# Side-chain replacements in a nanobody against a PilZ domain-containing protein

The target is a PilZ domain-containing protein from Acidobacteriota, or possibly one domain of it: MPVKASWIDEESGKKVNVLGTTENIGESSALVNLEVLPPVGSEVKLRILEEEKTIIEVSTKVIRVERDPSKPLAALSVLVNLKKWKDVAMEAAQKWVTRHWQLNYEEEWVN

The starting binder is a 115-residue nanobody: QVQLQESGGGLVQAGGSLRLSCAASGSYSDSYFMTWYRQAPGKQREWVATMFSDGDTAYASSVEGRFTLSRDNAKNTVYLQMNSLKPEDTAVYYCNLDDEDGDYWGQGTQVTVSS

A model of the two together, with the target as the first chain:
């Protein structure tokens, strides 16, 4: 899913906005591919986008970064708005289970 | 447009308490973060605490257990209750409101903790 990550640049004191995508989503975490990586230990505001609209926003802490130039990744731990974040993650998991269930049952019923 | 007004800073002895206020006025979305940052002389700006619009909160480890966020919705004001203050807490404290469309800052309020 597309994301927008925002944090305060330590040197300038200004807000930075970086686009990226989710690589993985957990109940209290996200692994994100970002064009620019935030500092480890910093507070990052993460927005998940659907059709260019924010569907959820959370405050996170950077646990680690992976500086592969072809796939830079930040591991984020969700700090604030965790209940709504869990709803997003659980809904995504439920959609996967429901889709798997539908494909199995639809194949049996149609065939 | 959002305007933020900080207040409640001052001089206090170590072990004492202060309560900072951040009053928000203007129009902003129902989904936002209110964040306190602080900056000591010669140091980089440091995250202190964040409140989401539904009241969920998080704190930096250096202040957890000593600082508490609260909110008065009737006054559109977020409070930072600072207890057991240490000289290391001496800084200018800034209030920030962040929603999808805007990033707004107060002027800062000085907190000085003497030993």
């Amino acid at each position: 899913m597309p994301v927008k990550a925002s944090w305060i640049d330590e040197e300038s004191g200004k807000k930075v906005n970086v686009l990226g995508t989710t690589e993985n989503i957990g109940e209290s975490s996200a692994l994100v591919n970002l064009e620019v990586l935030p500092p480890v230990g910093s507070e990052v505001k993460l927005r998940i986008l659907e059709e260019e609209k924010t569907i959820i926003e959370v405050s996170t802490k950077v646990i680690r970064v992976e500086r592969d130039p072809s796939k830079p990744l930040a591991a984020l731990s969700v700090l604030v708005n965790l209940k709504k974040w869990k709803d997003v993650a659980m809904e995504a998991a439920q959609k996967w289970v429901t889709r798997h269930w539908q494909l199995n049952y639809e194949e049996e019923w149609v065939n | 447009q959002v305007q933020l007004q900080e207040s409640g800073g001052g001089l206090v002895q170590a072990g004492g308490s202060l309560r900072l206020s951040c009053a928000a006025s203007g129009s902003y979305s129902d989904s936002y973060f209110m964040t306190w940052y602080r900056q000591a002389p010669g140091k980089q700006r440091e995250w202190v605490a964040t409140m989401f619009s539904d009241g969920d909160t998080a704190y930096a480890s250096s202040v957890e257990g000593r600082f508490t966020l609260s909110r008065d919705n009737a006054k559109n004001t977020v409070y930072l209750q600072m207890n057991s203050l240490k000289p290391e807490d001496t800084a200018v404290y800034y209030c920030n409101l962040d929603d999808e469309d805007g990033d707004y800052w107060g002027q800062g309020t000085q907190v000085t903790v003497s030993s």

The site lies mostly on the target's β-strands. It combines basic residues (Lys4, Lys15, Lys45, Arg47), acidic ones (Glu43, Glu57) and nonpolar ones (Ile8, Leu79, Val80). The nanobody's CDR1 loop lies over target Lys45 and Glu57, CDR2 covers Leu79 to Asn81, and CDR3 faces Lys15 and Arg47. Numbering is sequential along each chain and follows no antibody scheme.

All structures and binding outcomes here are computed, not measured. Each candidate makes one replacement in the parent sequence, meaning the best design up to that point, and is judged against it.

## 1. Thr57Ser

Thr57Ser, in CDR2, has a positive predicted effect and enters the parent sequence. Serine keeps threonine's hydroxyl and sheds its methyl group. Both residues only graze target Leu79 and Val80, so the contacts do not explain the gain.

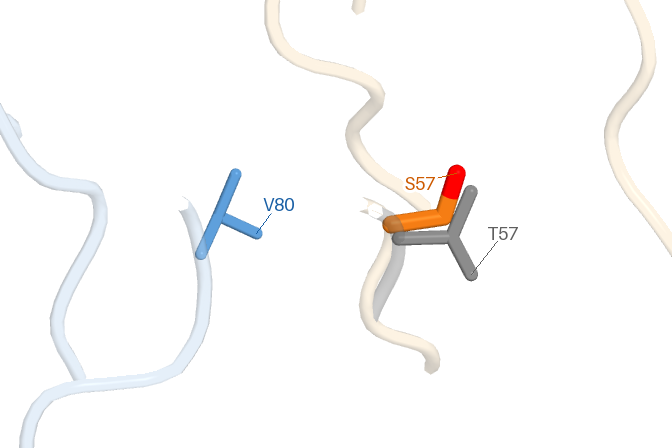
Thr57Ser is shown with the old side chain in gray, the new one in orange and target Val80 in blue. The close-ups each come from a single predicted structure, whose polar contacts are dashed; a bond that most other predictions lack is treated as absent in the text.

## 2. Thr35Pro

For Thr35Pro, in CDR1, the predicted effect is strongly negative. Threonine hydrogen-bonds to target Lys45, whereas the candidate cannot be placed reliably on the target. Proline lacks both the hydroxyl and a backbone NH, so it may sacrifice that bond and distort the local backbone.

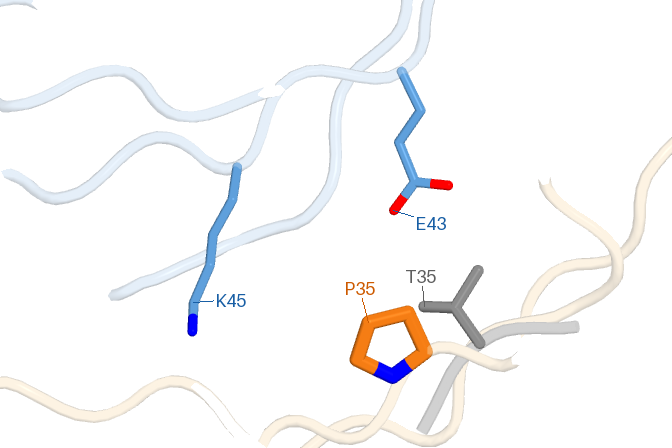
Thr35Pro is shown with target Glu43 and Lys45.

## 3. Gly102Asp

The predicted effect of Gly102Asp, in CDR3, is positive, and the replacement is kept. Like glycine, the aspartate only brushes target Lys15, but the backbone of binder Glu100 gains a hydrogen bond to that lysine. Aspartate may steady the loop, and its charge may suit the basic surroundings.

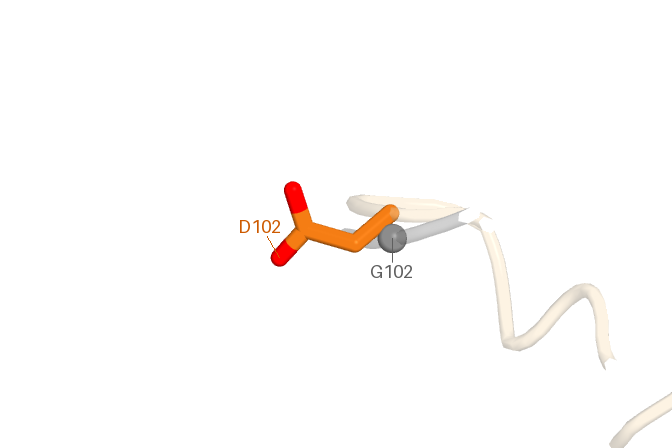
Gly102Asp is shown with no target residue near enough to draw.

## 4. Glu100Met

Glu100Met, also in CDR3, has a strongly negative predicted effect. In the parent sequence, glutamate lies against target Arg47 and hydrogen-bonds to Thr54, while its backbone bonds to Lys15. With methionine, no dependable complex emerges. Similar length apparently cannot substitute for a charged, hydrogen-bonding tip.

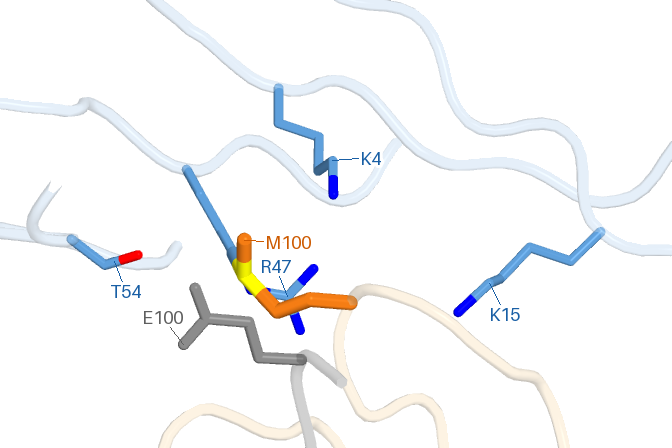
Glu100Met is shown with target Lys4, Lys15, Arg47 and Thr54.

## 5. Asp56Tyr

With Asp56Tyr, in CDR2, the predicted effect is large and negative. Aspartate rests against target Val80 and hydrogen-bonds to the backbone of Asn81. The candidate's binding position is uncertain, but a bulky ring probably cannot reproduce this short-range fit to the target's main chain.

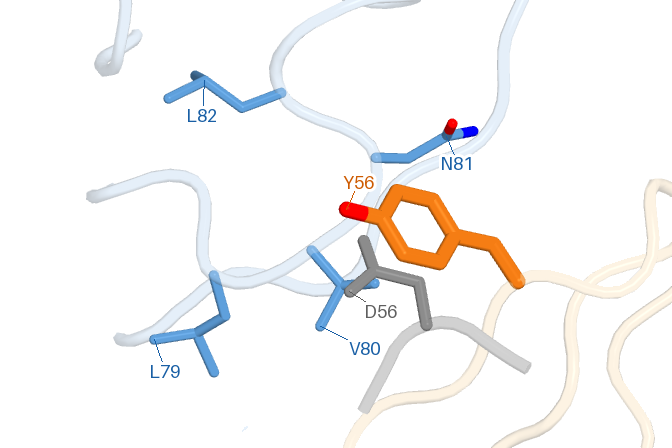
Asp56Tyr is shown with target Leu79, Val80, Asn81 and Leu82.

## 6. Glu100Leu

Glu100Leu is strongly negative in its predicted effect. The candidate has no trustworthy placement from which to read contacts. Leucine's side chain cannot hydrogen-bond to target Thr54 or offer a negative charge near Arg47, which may account for the loss.

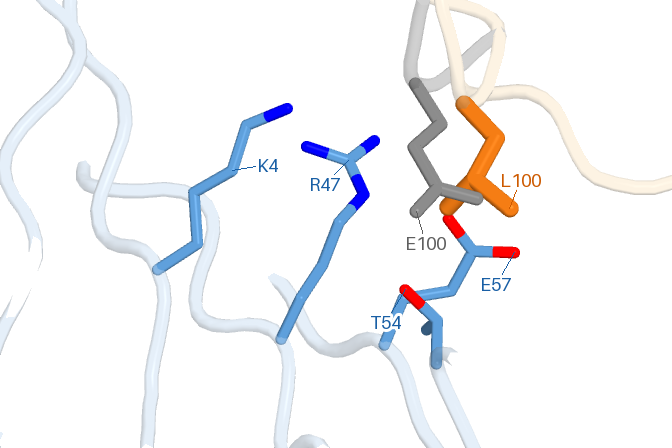
Glu100Leu is laid onto the parent sequence's pose, with target Lys4, Arg47, Thr54 and Glu57.

## 7. Glu100Tyr

Glu100Tyr has a negative predicted effect. Tyrosine keeps the contact with target Arg47 and the backbone bond to Lys15, but now rests against Thr54 without a hydrogen bond. Its backbone also bonds to target Lys4, which gains a salt bridge from binder Asp101. These additions do not seem to repay the loss of the carboxylate.

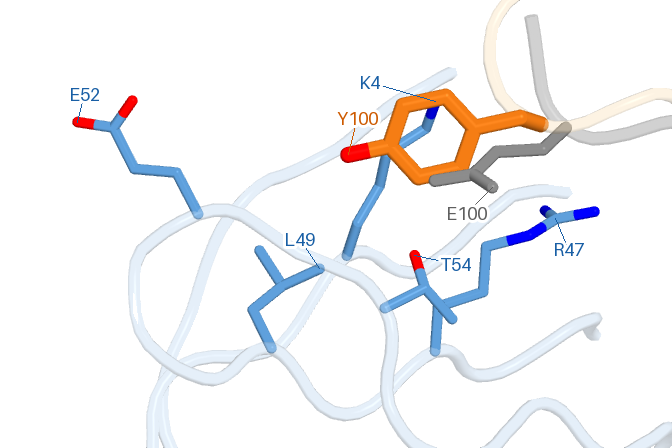
Glu100Tyr is shown with target Lys4, Arg47, Leu49, Glu52 and Thr54.

## 8. Phe33Tyr

In CDR1, Phe33Tyr gives a sharply negative predicted effect. Phenylalanine sits centrally, against target Lys45, Glu57, Val58, Ser59 and Val80. Adding just a hydroxyl leaves the complex poorly defined, perhaps because that group finds neither room nor a hydrogen-bond partner.

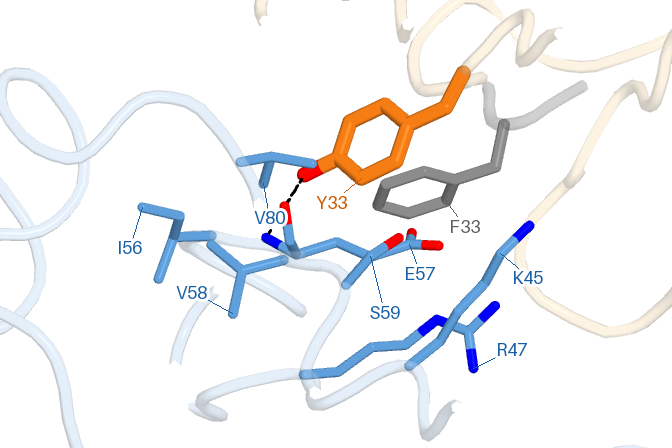
Phe33Tyr is shown with target residues including Lys45, Glu57, Val58, Ser59 and Val80.

## 9. Phe52Asn

Phe52Asn, in CDR2, has a positive predicted effect and is carried forward. Phenylalanine lies against target Glu57 and Asn81, while the smaller asparagine contacts Val80. Binder Asp54 gains a salt bridge to target Lys84, although binder Thr50 loses its hydrogen bond to target Glu43. Removing the ring may let the loop settle where the new charge pair can form.

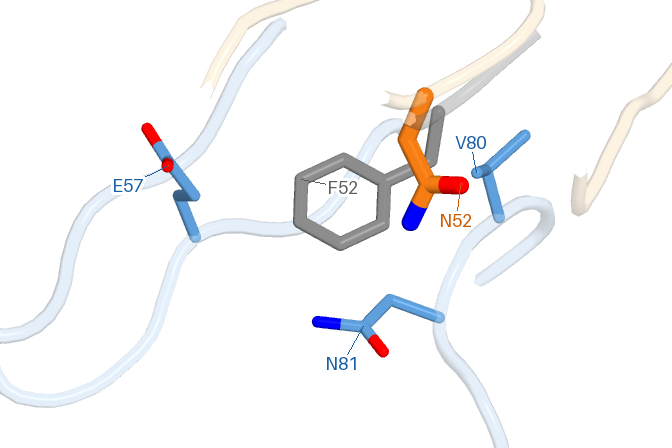
Phe52Asn is shown with target Glu57, Val80 and Asn81.

## 10. Asp103Leu

The predicted effect of Asp103Leu, in CDR3, is strongly negative. Leucine retains aspartate's contact with target Lys15 and also reaches Ile8. Binder Tyr37 and Thr50 gain hydrogen bonds to target Glu43, but binder Thr35 loses its bond to target Lys45, and binder Gln44 leaves target Glu10. A negative charge near Lys15 may matter more than added nonpolar contact, though the wider rearrangement could also be responsible.

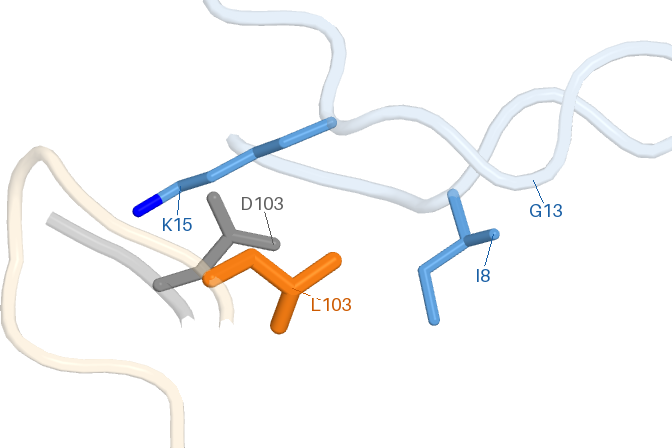
Asp103Leu is shown with target Ile8, Gly13 and Lys15.

## 11. Ser57Tyr

Ser57Tyr produces a large negative predicted effect. Either residue makes only marginal contact with target Val80. Binder Thr50 even gains a hydrogen bond to target Glu43, as does the backbone of binder Glu100 to target Lys4. The contacts leave the result unexplained, although bulk here might disturb the shape of CDR2.

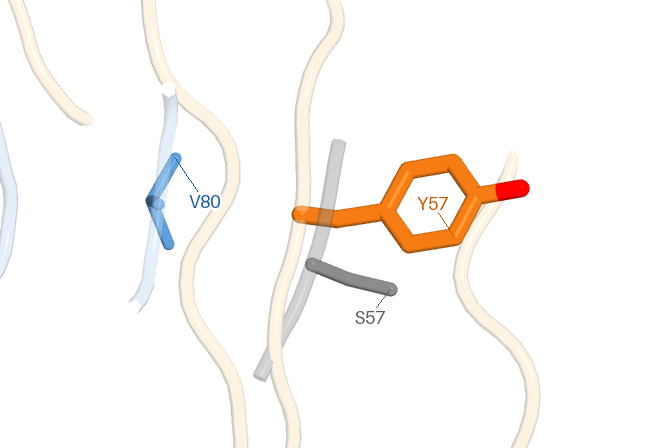
Ser57Tyr is shown with target Val80.

## 12. Ala58Tyr

For Ala58Tyr, in CDR2, the predicted effect is heavily negative. Alanine's methyl group sits against target Leu79, and with tyrosine no convincing binding arrangement appears. The space probably fits a small side chain too closely to admit a ring.

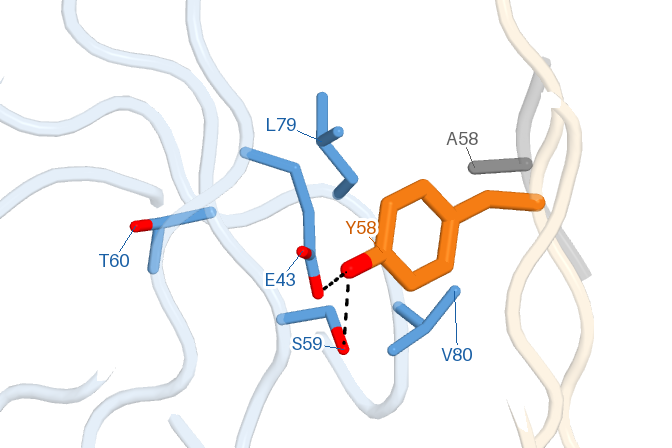
Ala58Tyr is shown with target Glu43, Ser59, Thr60, Leu79 and Val80.

## 13. Asp56Thr

Asp56Thr has a strongly negative predicted effect. Threonine only skims target Val80 and Asn81, losing aspartate's bond to the Asn81 backbone. The salt bridge from binder Asp54 to target Lys84 also disappears, and new contacts from binder Ser31 and Phe33 to target Arg47 do not compensate. Since both tyrosine and threonine fare badly, aspartate's particular shape and charge seem to anchor CDR2.

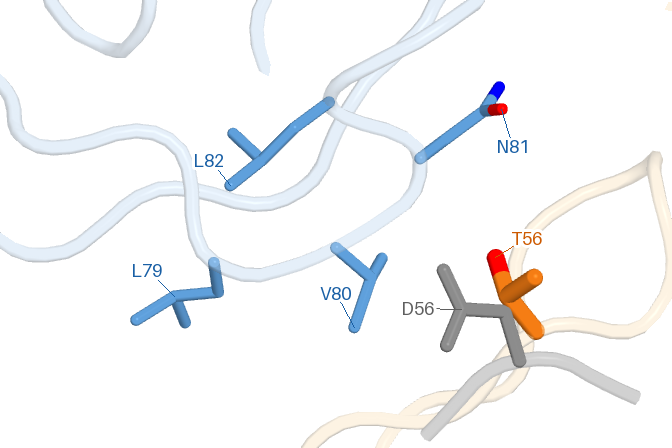
Asp56Thr is shown with target Leu79, Val80, Asn81 and Leu82.

## 14. Glu100Leu

Glu100Leu, now made in a parent sequence carrying Asn52, has a negative predicted effect. Leucine touches target Thr54 without glutamate's hydrogen bond, and its backbone bonds to Arg47 instead of Lys15. The salt bridge to target Arg47 passes from binder Asp98 to Asp101. Asp98 ends up near the like-charged target Glu57, which loses its bond to binder Ser31. Glutamate may therefore help align CDR3 with the target's charges.

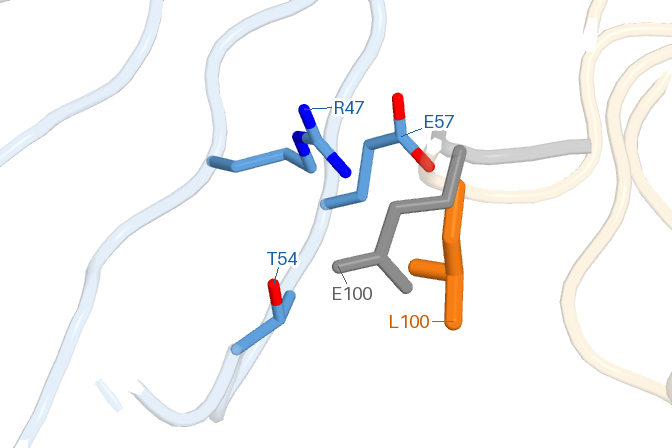
Glu100Leu is shown with target Arg47, Thr54 and Glu57.

## 15. Thr50Asn

With Thr50Asn, in CDR2, the predicted effect is strongly negative. Threonine lightly touches target Glu43, Lys45, Ser59 and Val80. Asparagine hydrogen-bonds to Ser59, and binder Ser31 and Phe33 gain contacts with target Arg47. However, binder Thr35 and Asp56 lose their bonds to target Lys45 and Asn81, respectively, and binder Asn52 leaves target Val80. The new bond appears to come at the cost of shifting its neighbors.

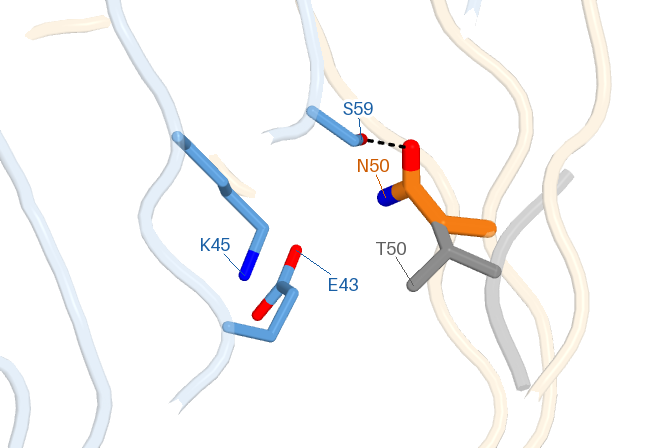
Thr50Asn is shown with target Glu43, Lys45 and Ser59.

## 16. Ser57Gly

The predicted effect of Ser57Gly is roughly neutral, and serine stays. Both residues only graze target Val80. The hydroxyl seems dispensable, and the threonine and tyrosine results suggest that small size is what counts here.

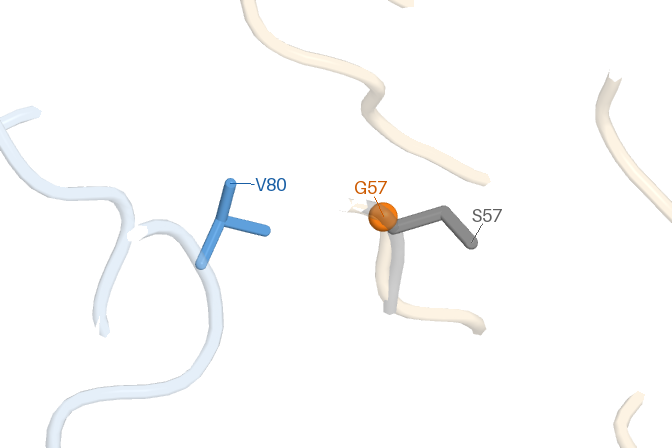
Ser57Gly is shown with target Val80.

## The final design and what the target wants

The best design carries Phe52Asn + Thr57Ser + Gly102Asp, whose combined predicted effect relative to the start is strongly positive.

Its sequence is: QVQLQESGGGLVQAGGSLRLSCAASGSYSDSYFMTWYRQAPGKQREWVATMNSDGDSAYASSVEGRFTLSRDNAKNTVYLQMNSLKPEDTAVYYCNLDDEDDDYWGQGTQVTVSS

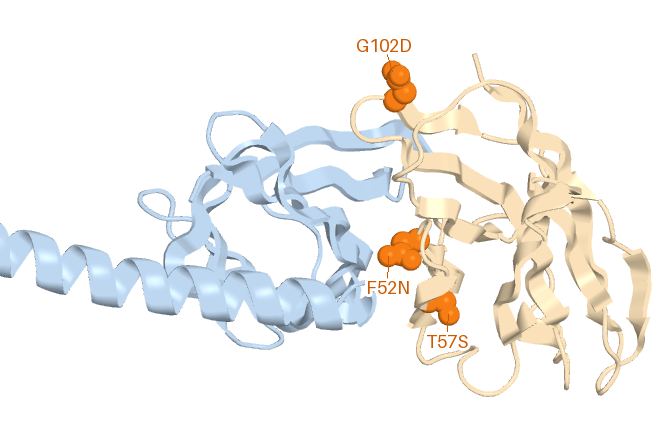
The final complex is shown with the target in pale blue, the binder in pale orange and the side chains from Phe52Asn + Thr57Ser + Gly102Asp as orange spheres.

The predictions favor an acidic CDR3 facing the target's basic residues. In the confidently modelled final complex, binder Asp98 forms salt bridges with target Lys15 and Arg47, and binder Asp101 with target Lys4. Glutamate is preferred at binder position 100, and aspartate at 102 and 103.

At the center, the predictions favor keeping binder Phe33 for nonpolar contact, Thr35 for its bond to target Lys45, and a compact Thr50. Near target Leu79 to Asn81, they favor asparagine over phenylalanine at binder position 52, aspartate at 56, and small residues at 57 and 58. In the framework, binder Tyr37 and Trp105 cover target Ile8, and binder Trp47 meets target Glu43 and Leu79, though no candidate tests these positions.

The predictions disfavor uncharged replacements at binder positions 56, 100 and 103, tyrosine at 33 or anywhere from 56 to 58, proline at 35 and asparagine at 50. Several rejected candidates gain contacts, so each new contact is best weighed against those it displaces.